# Fitting a nanobody to a RelE/ParE toxin

How do you grip a surface that offers so little to hold? This site, on a type II toxin-antitoxin system RelE/ParE family toxin from Pseudonocardiaceae, centres on a helix rich in valine and alanine, beside a loop whose glycines present only backbone. A binder has to cover small nonpolar groups without stranding the polar ones around them.

The target sequence is: MRQPIWRYYEAPGGGQTAAREIAKELGGDVRLVAKLAGLQDRITSGETLPRDCTPLGDGLVEARLSVQRNEWRLFYAVREDGLVLLALCFAAKKSQTIPRMIKQARKRLAEWDRRV

The starting binder, a 125-residue nanobody, is: DVQLVESGGGLVQPGGSLRLSCAASGRTISNTIVGWFRQAPGKEREFVVAIYRGIIITDAVSLEGRFTISRDNAKNTVYLQINSLRPEDTAVYYCASLEPTSSGSSIETANYDYWGQGTLVTVSS

The predicted pose of the binder on its target:
């Protein structure tokens, strides 16, 4: 049975990507990178902790990364019958409101879904 | 206890492309941070880009969009695709690995445990 794989949203033309958002926020800090990877592993294996994720409907999920006083959100969607975990956006909570992040994630997901 | 071997370097014209390979042996590198660094003549070794699992680690150089890192876990290999090559990209390119349990920064050369021998990229003018 295939395990789901992570893919990272990239806007047409390459101007906005979830990978660049992650890179901007984590800055190569090994501890932070490892903590995000750990969260992604728990999502992949279906072994999420109670505070890891909040489903938002239509396959959209809010994942939480908290380190000391800093909080980030990873918004992702489940696609291709559960085989793809699509990272849609990543932002620090202090830099954006949750509703704005959700709006951005849904916009990117709608754009992704229109691709043939 | 891991050996890293870079390949794919060579002489290219400005505007060309190269794909560098970092093949690992001795241990799998799928669970390590793998970084690409480069050293131009007379300059210090500098960070280009790194990858850990599916997480890409970048700084100002890779934000130009000309450098794309990827990995093939089945081949125990990491790739660096360099597009739109310019004379200032001329350097020896190194891959290196770093255990994700260390502290510090994955953009600093001093933190990397294992290094390849390097592969020379020359961009003619």
């Amino acid at each position: 049975m295939r395990q789901p794989i992570w893919r990272y949203y990239e806007a047409p033309g390459g101007g906005q990507t979830a990978a660049r958002e992650i890179a901007k926020e984590l800055g190569g800090d090994v501890r932070l990178v490892a903590k995000l990877a750990g969260l992604q592993d728990r999502i992949t294996s279906g072994e999420t902790l109670p505070r890891d994720c909040t489903p938002l409907g239509d396959g959209l999920v809010e994942a939480r990364l908290s380190v000391q006083r800093n909080e980030w959100r990873l918004f992702y969607a489940v696609r291709e019958d559960g085989l793809v975990l699509l990272a849609l956006c990543f932002a620090a909570k202090k830099s954006q409101t949750i509703p704005r992040m959700i709006k951005q994630a849904r916009k990117r997901l709608a754009e992704w879904d229109r691709r043939v | 206890d891991v050996q890293l071997v870079e390949s794919g370097g060579g002489l290219v014209q400005p505007g060309g492309s190269l794909r560098l390979s970092c093949a690992a042996s001795g241990r799998t590198i799928s669970n390590t941070i793998v970084g690409w660094f480069r050293q131009a003549p007379g300059k210090e070794r500098e960070f280009v880009v790194a990858i850990y699992r599916g997480i890409i680690i970048t700084d100002a150089v890779s934000l130009e969009g000309r450098f794309t890192i990827s990995r093939d876990n089945a081949k125990n290999t990491v790739y660096l695709q360099i597009n739109s090559l310019r004379p200032e990209d001329t350097a020896v390119y190194y891959c290196a690995s770093l255990e994700p349990t260390s502290s510090g920064s994955s953009i600093e050369t001093a933190n990397y445990d294992y290094w390849g021998q390097g592969t020379l990229v020359t961009v003619s003018s």

Every structure and binding outcome here comes from computation, with nothing measured at the bench. Numbering runs sequentially along each chain and follows no antibody scheme. Each variant is made from, and compared with, the best design so far, called the incumbent.

## CDR2 and the target helix

In p.Tyr52Trp, a larger ring replaces a binder tyrosine that rests against target Val33 and Ala37. This variant is predicted to bind far less tightly than the incumbent. No reliable bound arrangement emerges, so the cause is uncertain, but the indole may be too bulky.

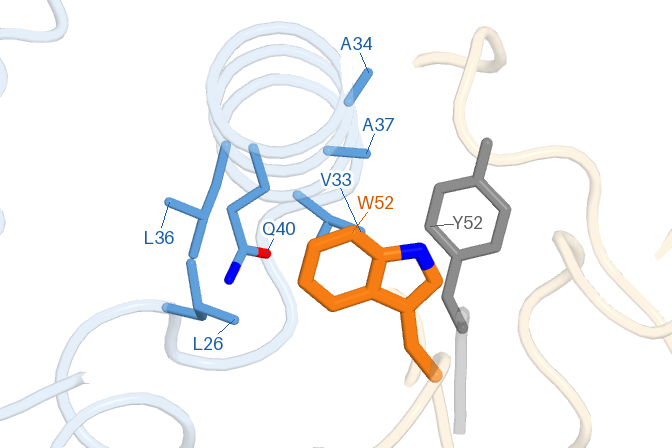
The p.Tyr52Trp replacement, with the old side chain gray, the new one orange, and target residues including Val33 and Ala37 blue. These views use one predicted model apiece and draw its polar contacts as dashes; the text counts only contacts that most of the models share.

With p.Tyr52Arg, the same ring over Val33 and Ala37 gives way to a flexible cation. The change seems to hurt predicted binding badly. The complex cannot be modelled with confidence, perhaps because a charge is poorly accommodated on this nonpolar patch.

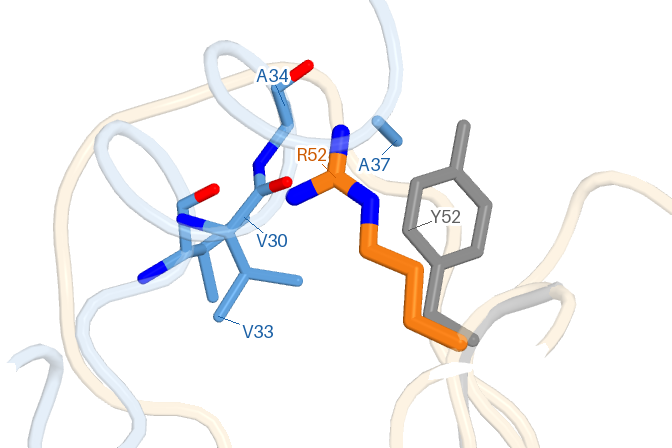
The p.Tyr52Arg variant laid onto the earlier design's pose, beside target Val30, Val33, Ala34 and Ala37.

## CDR3 and the glycine loop

Binder Ser106 hydrogen-bonds to the backbone of target Gly28 through both its own backbone and its hydroxyl. The binder carrying p.Ser106Pro falls far short of the incumbent in predicted binding. Its placement becomes uncertain, plausibly because proline has neither the hydroxyl nor a backbone NH and restricts the loop's shape.

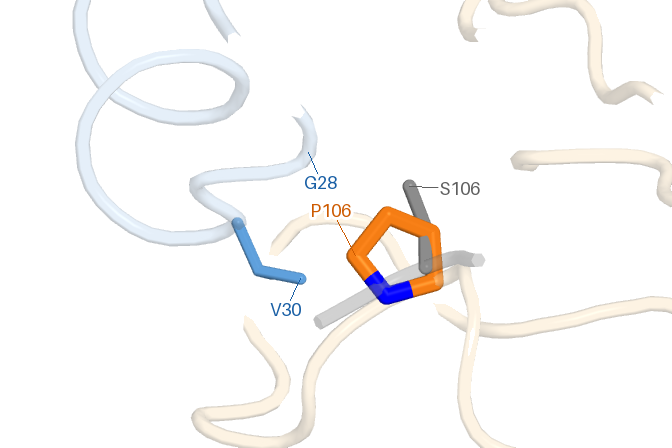
The p.Ser106Pro replacement beside target Gly28 and Val30.

Next door, p.Ile107Tyr replaces a binder residue that only grazes target Gly28. This variant is predicted to bind more tightly and becomes the incumbent. Tyr107 lies against Gly27 and Gly28 and hydrogen-bonds to the Gly27 backbone. Glycines leave their peptide groups exposed, which probably suits a flat ring with a polar tip.

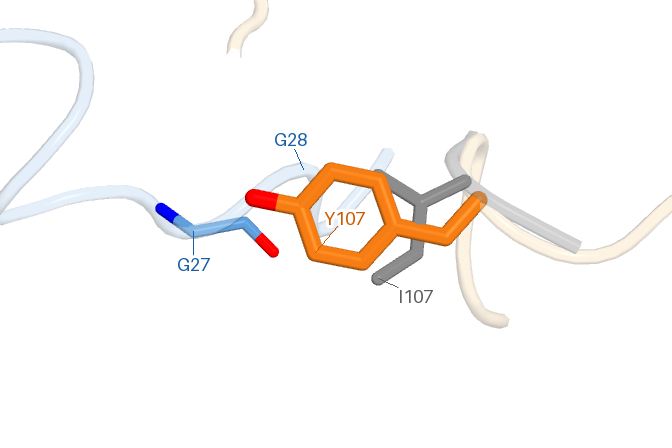
The p.Ile107Tyr replacement beside target Gly27 and Gly28.

In p.Glu99Leu, a binder acid in marginal contact with target Val30 becomes nonpolar. The replacement looks neutral for computed binding and is not kept. Leu99 makes no consistent target contact, so its hydrophobicity apparently goes unused.

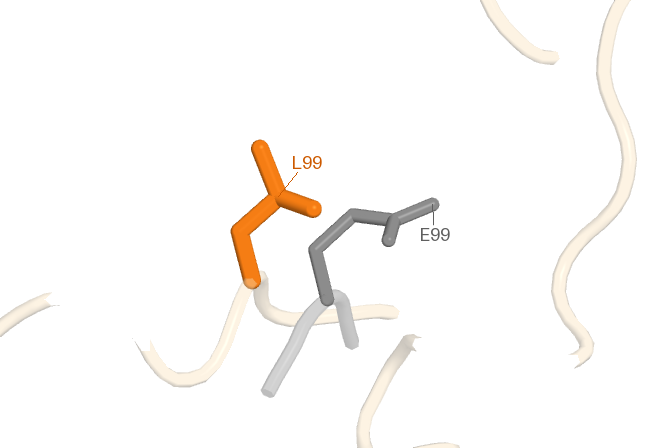
The p.Glu99Leu replacement, with no target residue close enough to draw.

Binder Ser102 also just brushes target Val30. Carrying p.Ser102Trp, the nanobody underperforms the incumbent in modelled binding. Tryptophan only skims Val30 and Arg31, suggesting that the loop takes on bulk with little burial in return.

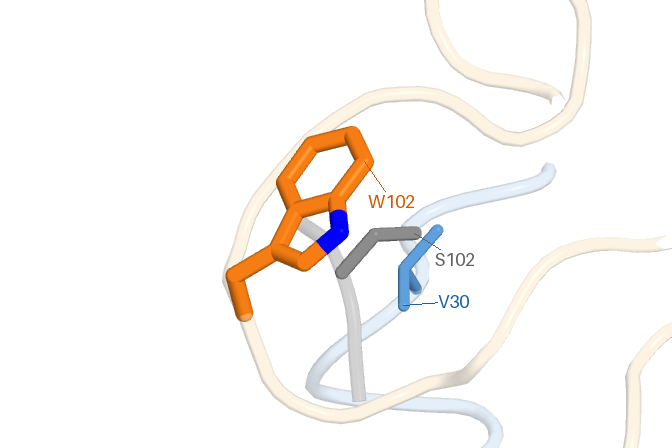
The p.Ser102Trp replacement beside target Val30.

With p.Ser106Gln, a longer polar side chain replaces the serine that hydrogen-bonds to target Gly28. The variant is expected to bind far less tightly than the incumbent, and it yields no dependable complex. Glutamine retains the backbone NH that proline lacks, so the two results together point to serine's small size or its hydroxyl.

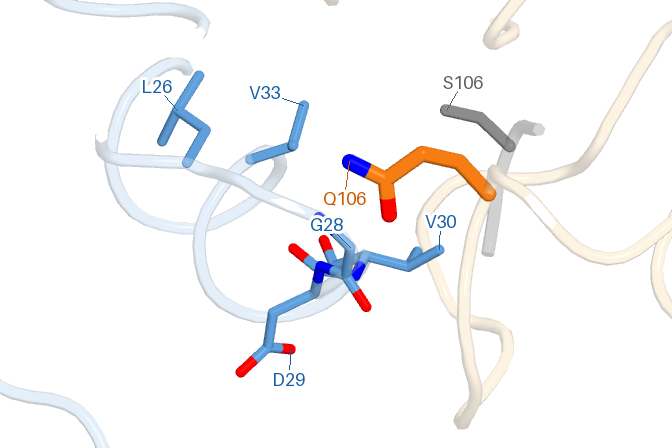
The p.Ser106Gln replacement among target residues including Gly28, Asp29 and Val30.

The replacement p.Pro100Glu removes a binder proline in light contact with target Val30 and Ala34. It seems to hurt predicted binding. Glu100 touches the same pair just as lightly, so the contacts offer no explanation, though lost loop rigidity is a possibility.

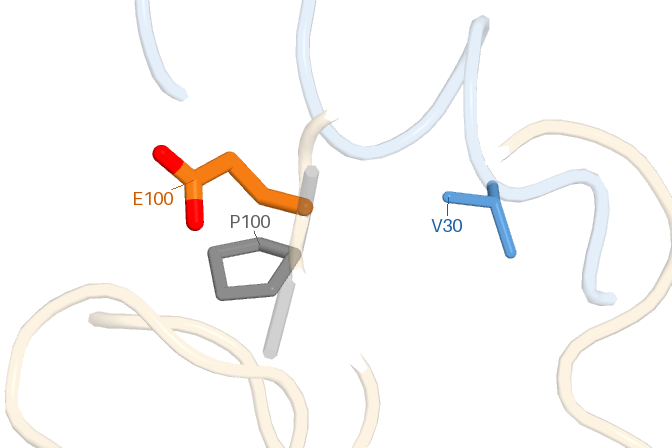
The p.Pro100Glu replacement beside target Val30.

## The flanks of CDR2

Binder Arg53 forms a salt bridge with target Asp41. The binder carrying p.Arg53Thr roughly matches the incumbent in predicted binding, and arginine stays. Thr53 loses the bridge and only grazes Ala37, while binder Ile55 loses its packing against Val33. The ion pair may gain little over leaving both charges in water.

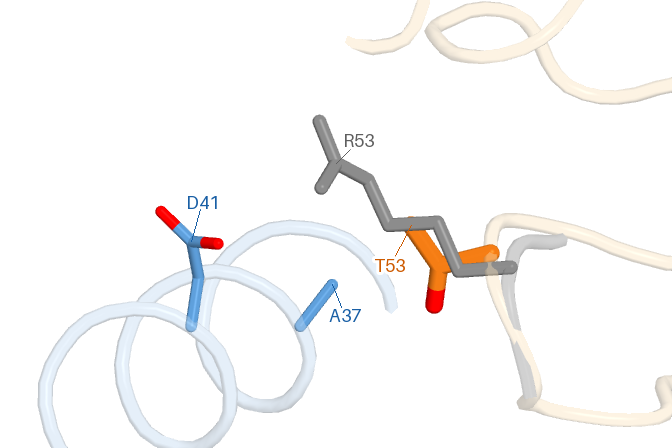
The p.Arg53Thr replacement beside target Ala37 and Asp41.

In p.Thr58Trp, a large ring replaces a binder threonine that scarcely reaches target Ala23. This variant is predicted to bind about as tightly as the incumbent and is not adopted. Yet Trp58 settles against target Ala19, Arg20 and Ala23, and the backbone of binder Leu63 gains a hydrogen bond to Arg20. Added contacts do not always make a better design.

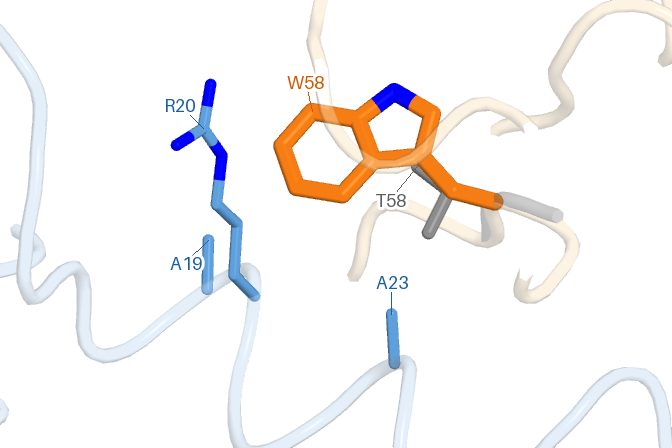
The p.Thr58Trp replacement beside target Ala19, Arg20 and Ala23.

## Over the glycine pair

The replacement p.Tyr107Arg removes the binder ring that covers target Gly27 and Gly28 and hydrogen-bonds to the Gly27 backbone. It appears to weaken computed binding. Arginine still lies along both glycines but lacks the hydrogen bond, suggesting that coverage alone is not enough.

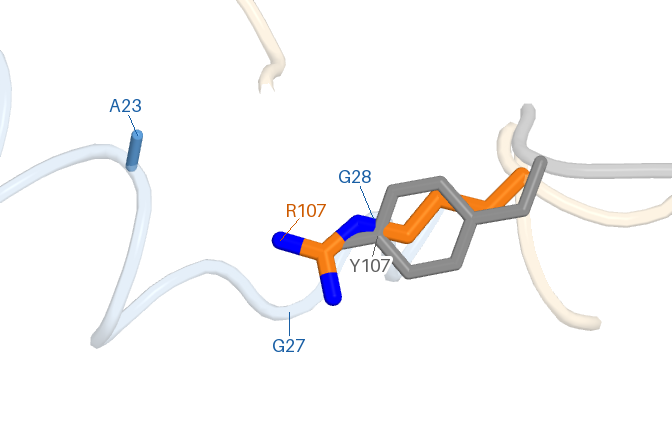
The p.Tyr107Arg replacement beside target Ala23, Gly27 and Gly28.

With p.Tyr107Thr, a short hydroxyl-bearing residue replaces that same ring over the glycines. This binder trails the incumbent in predicted binding. Thr107 makes only glancing contact with Gly28, presumably lacking the reach to use its hydroxyl as tyrosine does.

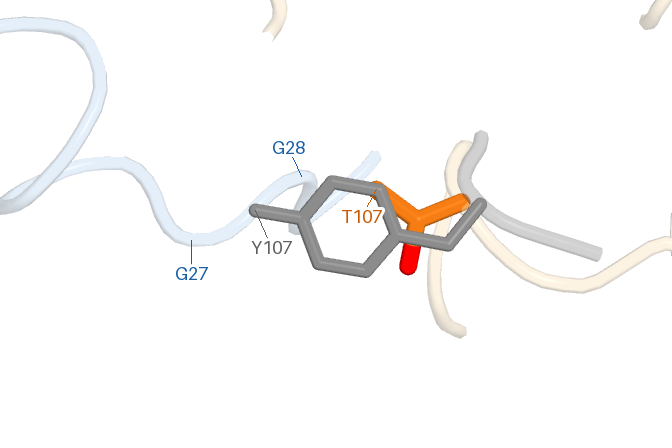
The p.Tyr107Thr replacement beside target Gly27 and Gly28.

## The helix face around Val33

Binder Ile57 sits against target Val33, and p.Ile57Ala trims it to a methyl group. The variant is predicted to bind far less tightly than the incumbent. No trustworthy complex results, and a likely reason is that alanine leaves a gap in the hydrophobic packing.

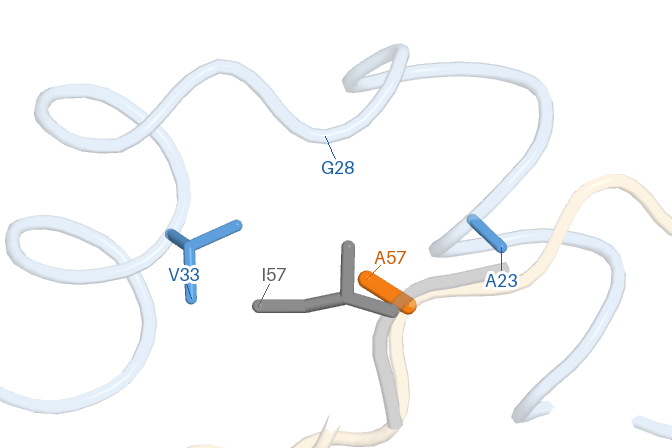
The p.Ile57Ala replacement beside target Ala23, Gly28 and Val33.

In p.Tyr52Asp, a short acid replaces the binder ring, which in this incumbent covers target Val33, Ala34 and Ala37. Modelled binding seems to suffer severely, and the nanobody has no convincing placement. With tryptophan, arginine and aspartate all disfavored, the position probably needs an uncharged side chain of about tyrosine's size and shape.

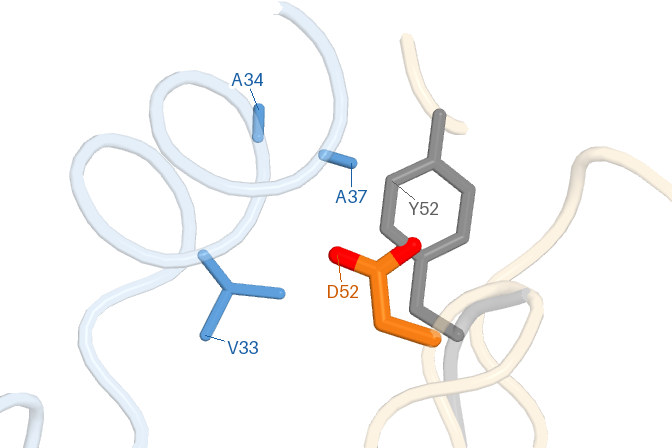
The p.Tyr52Asp variant laid onto the earlier design's pose, beside target Val33, Ala34 and Ala37.

## Around the rim of the interface

Binder Thr32, in CDR1, has no persistent contact with the target. The binder carrying p.Thr32Ile outperforms the incumbent in predicted binding, so Ile32 is carried forward with Tyr107. Isoleucine makes no lasting contact either, leaving the gain unexplained. It might help position binder Ile33, which rests on target Val30.

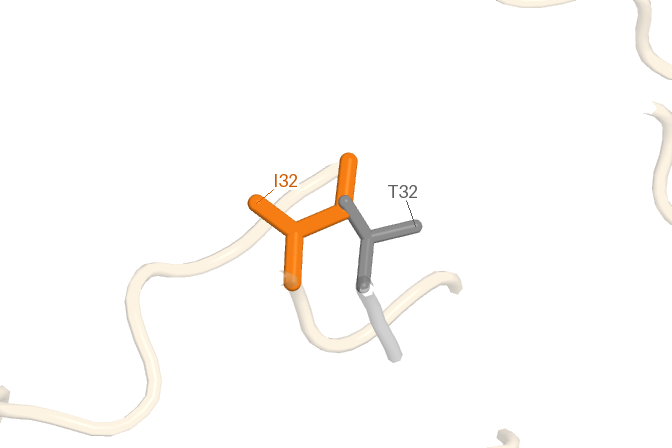
The p.Thr32Ile replacement, with no target residue close enough to draw.

In this incumbent, Tyr107 still covers both target glycines, though its hydrogen bond now goes to the Gly28 backbone. The p.Tyr107Asn variant is predicted to bind far less tightly. Asn107 merely brushes Gly27, and binder Arg53 loses its packing against target Asp41. As with arginine and threonine, polarity seems no substitute for the ring and its well-placed hydroxyl.

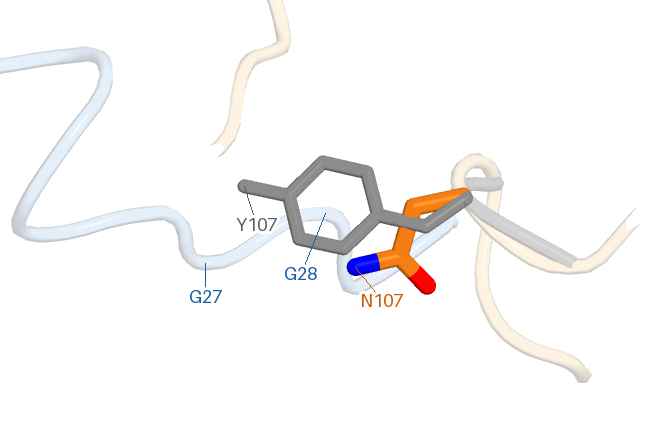
The p.Tyr107Asn replacement beside target Gly27 and Gly28.

The replacement p.Gly54Thr adds a side chain in CDR2. The glycine's backbone hydrogen-bonds to target Tyr8 in the starting design, but in the incumbent the two hardly meet. The change seems to help predicted binding and is kept. Thr54 both hydrogen-bonds to Tyr8, a strand residue, and nestles against it, although binder Arg53 loses packing against Asp41. Threonine's hydroxyl and methyl plausibly complement a partner that is itself part polar and part nonpolar.

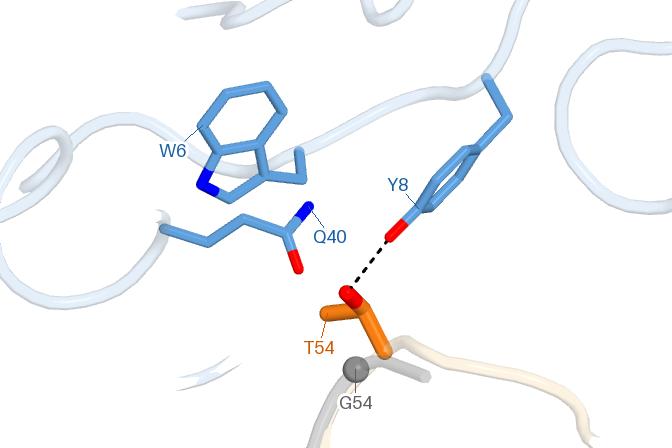
The p.Gly54Thr replacement beside target Trp6, Tyr8 and Gln40.

## The whole interface

The best design is p.Thr32Ile + p.Gly54Thr + p.Ile107Tyr. Its predicted binding is far better than the starting nanobody's, and its interface is modelled with confidence.

Its sequence is: DVQLVESGGGLVQPGGSLRLSCAASGRTISNIIVGWFRQAPGKEREFVVAIYRTIIITDAVSLEGRFTISRDNAKNTVYLQINSLRPEDTAVYYCASLEPTSSGSSYETANYDYWGQGTLVTVSS

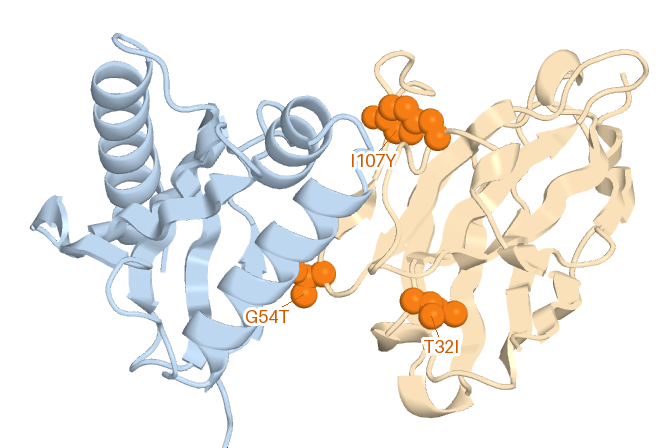
The final complex, with the target pale blue, the binder pale orange, and side chains that differ from the start as orange spheres.

The predictions favor a closely fitted nonpolar cover for the target helix. Binder Tyr52, Ile55 and Ile57 converge on Val33, with Tyr52 and Ile55 extending to Ala37, while binder Ile33 meets Val30. Position 52 prefers tyrosine to every alternative tried, and position 57 needs more bulk than alanine provides. Ile33 and Ile55 remain untested.

At the glycine loop, the predictions favor recognition of backbone. Binder Gly104 and Ser106 hydrogen-bond to the main chain of Val30 and Gly28 respectively, and Tyr107 adds a flat ring and a hydroxyl. At the rim, they favor threonine at binder position 54 against target Tyr8 and, for unclear reasons, isoleucine at 32. The salt bridge from Arg53 to target Asp41 is present in the final design but looks dispensable where tested.

The changes to avoid, on these predictions, are charge or a larger ring at 52, truncation at 57, and loss of Ser106 or Tyr107. Nothing is gained from leucine at 99 or tryptophan at 58, and glutamate at 100 or tryptophan at 102 is expected to weaken binding.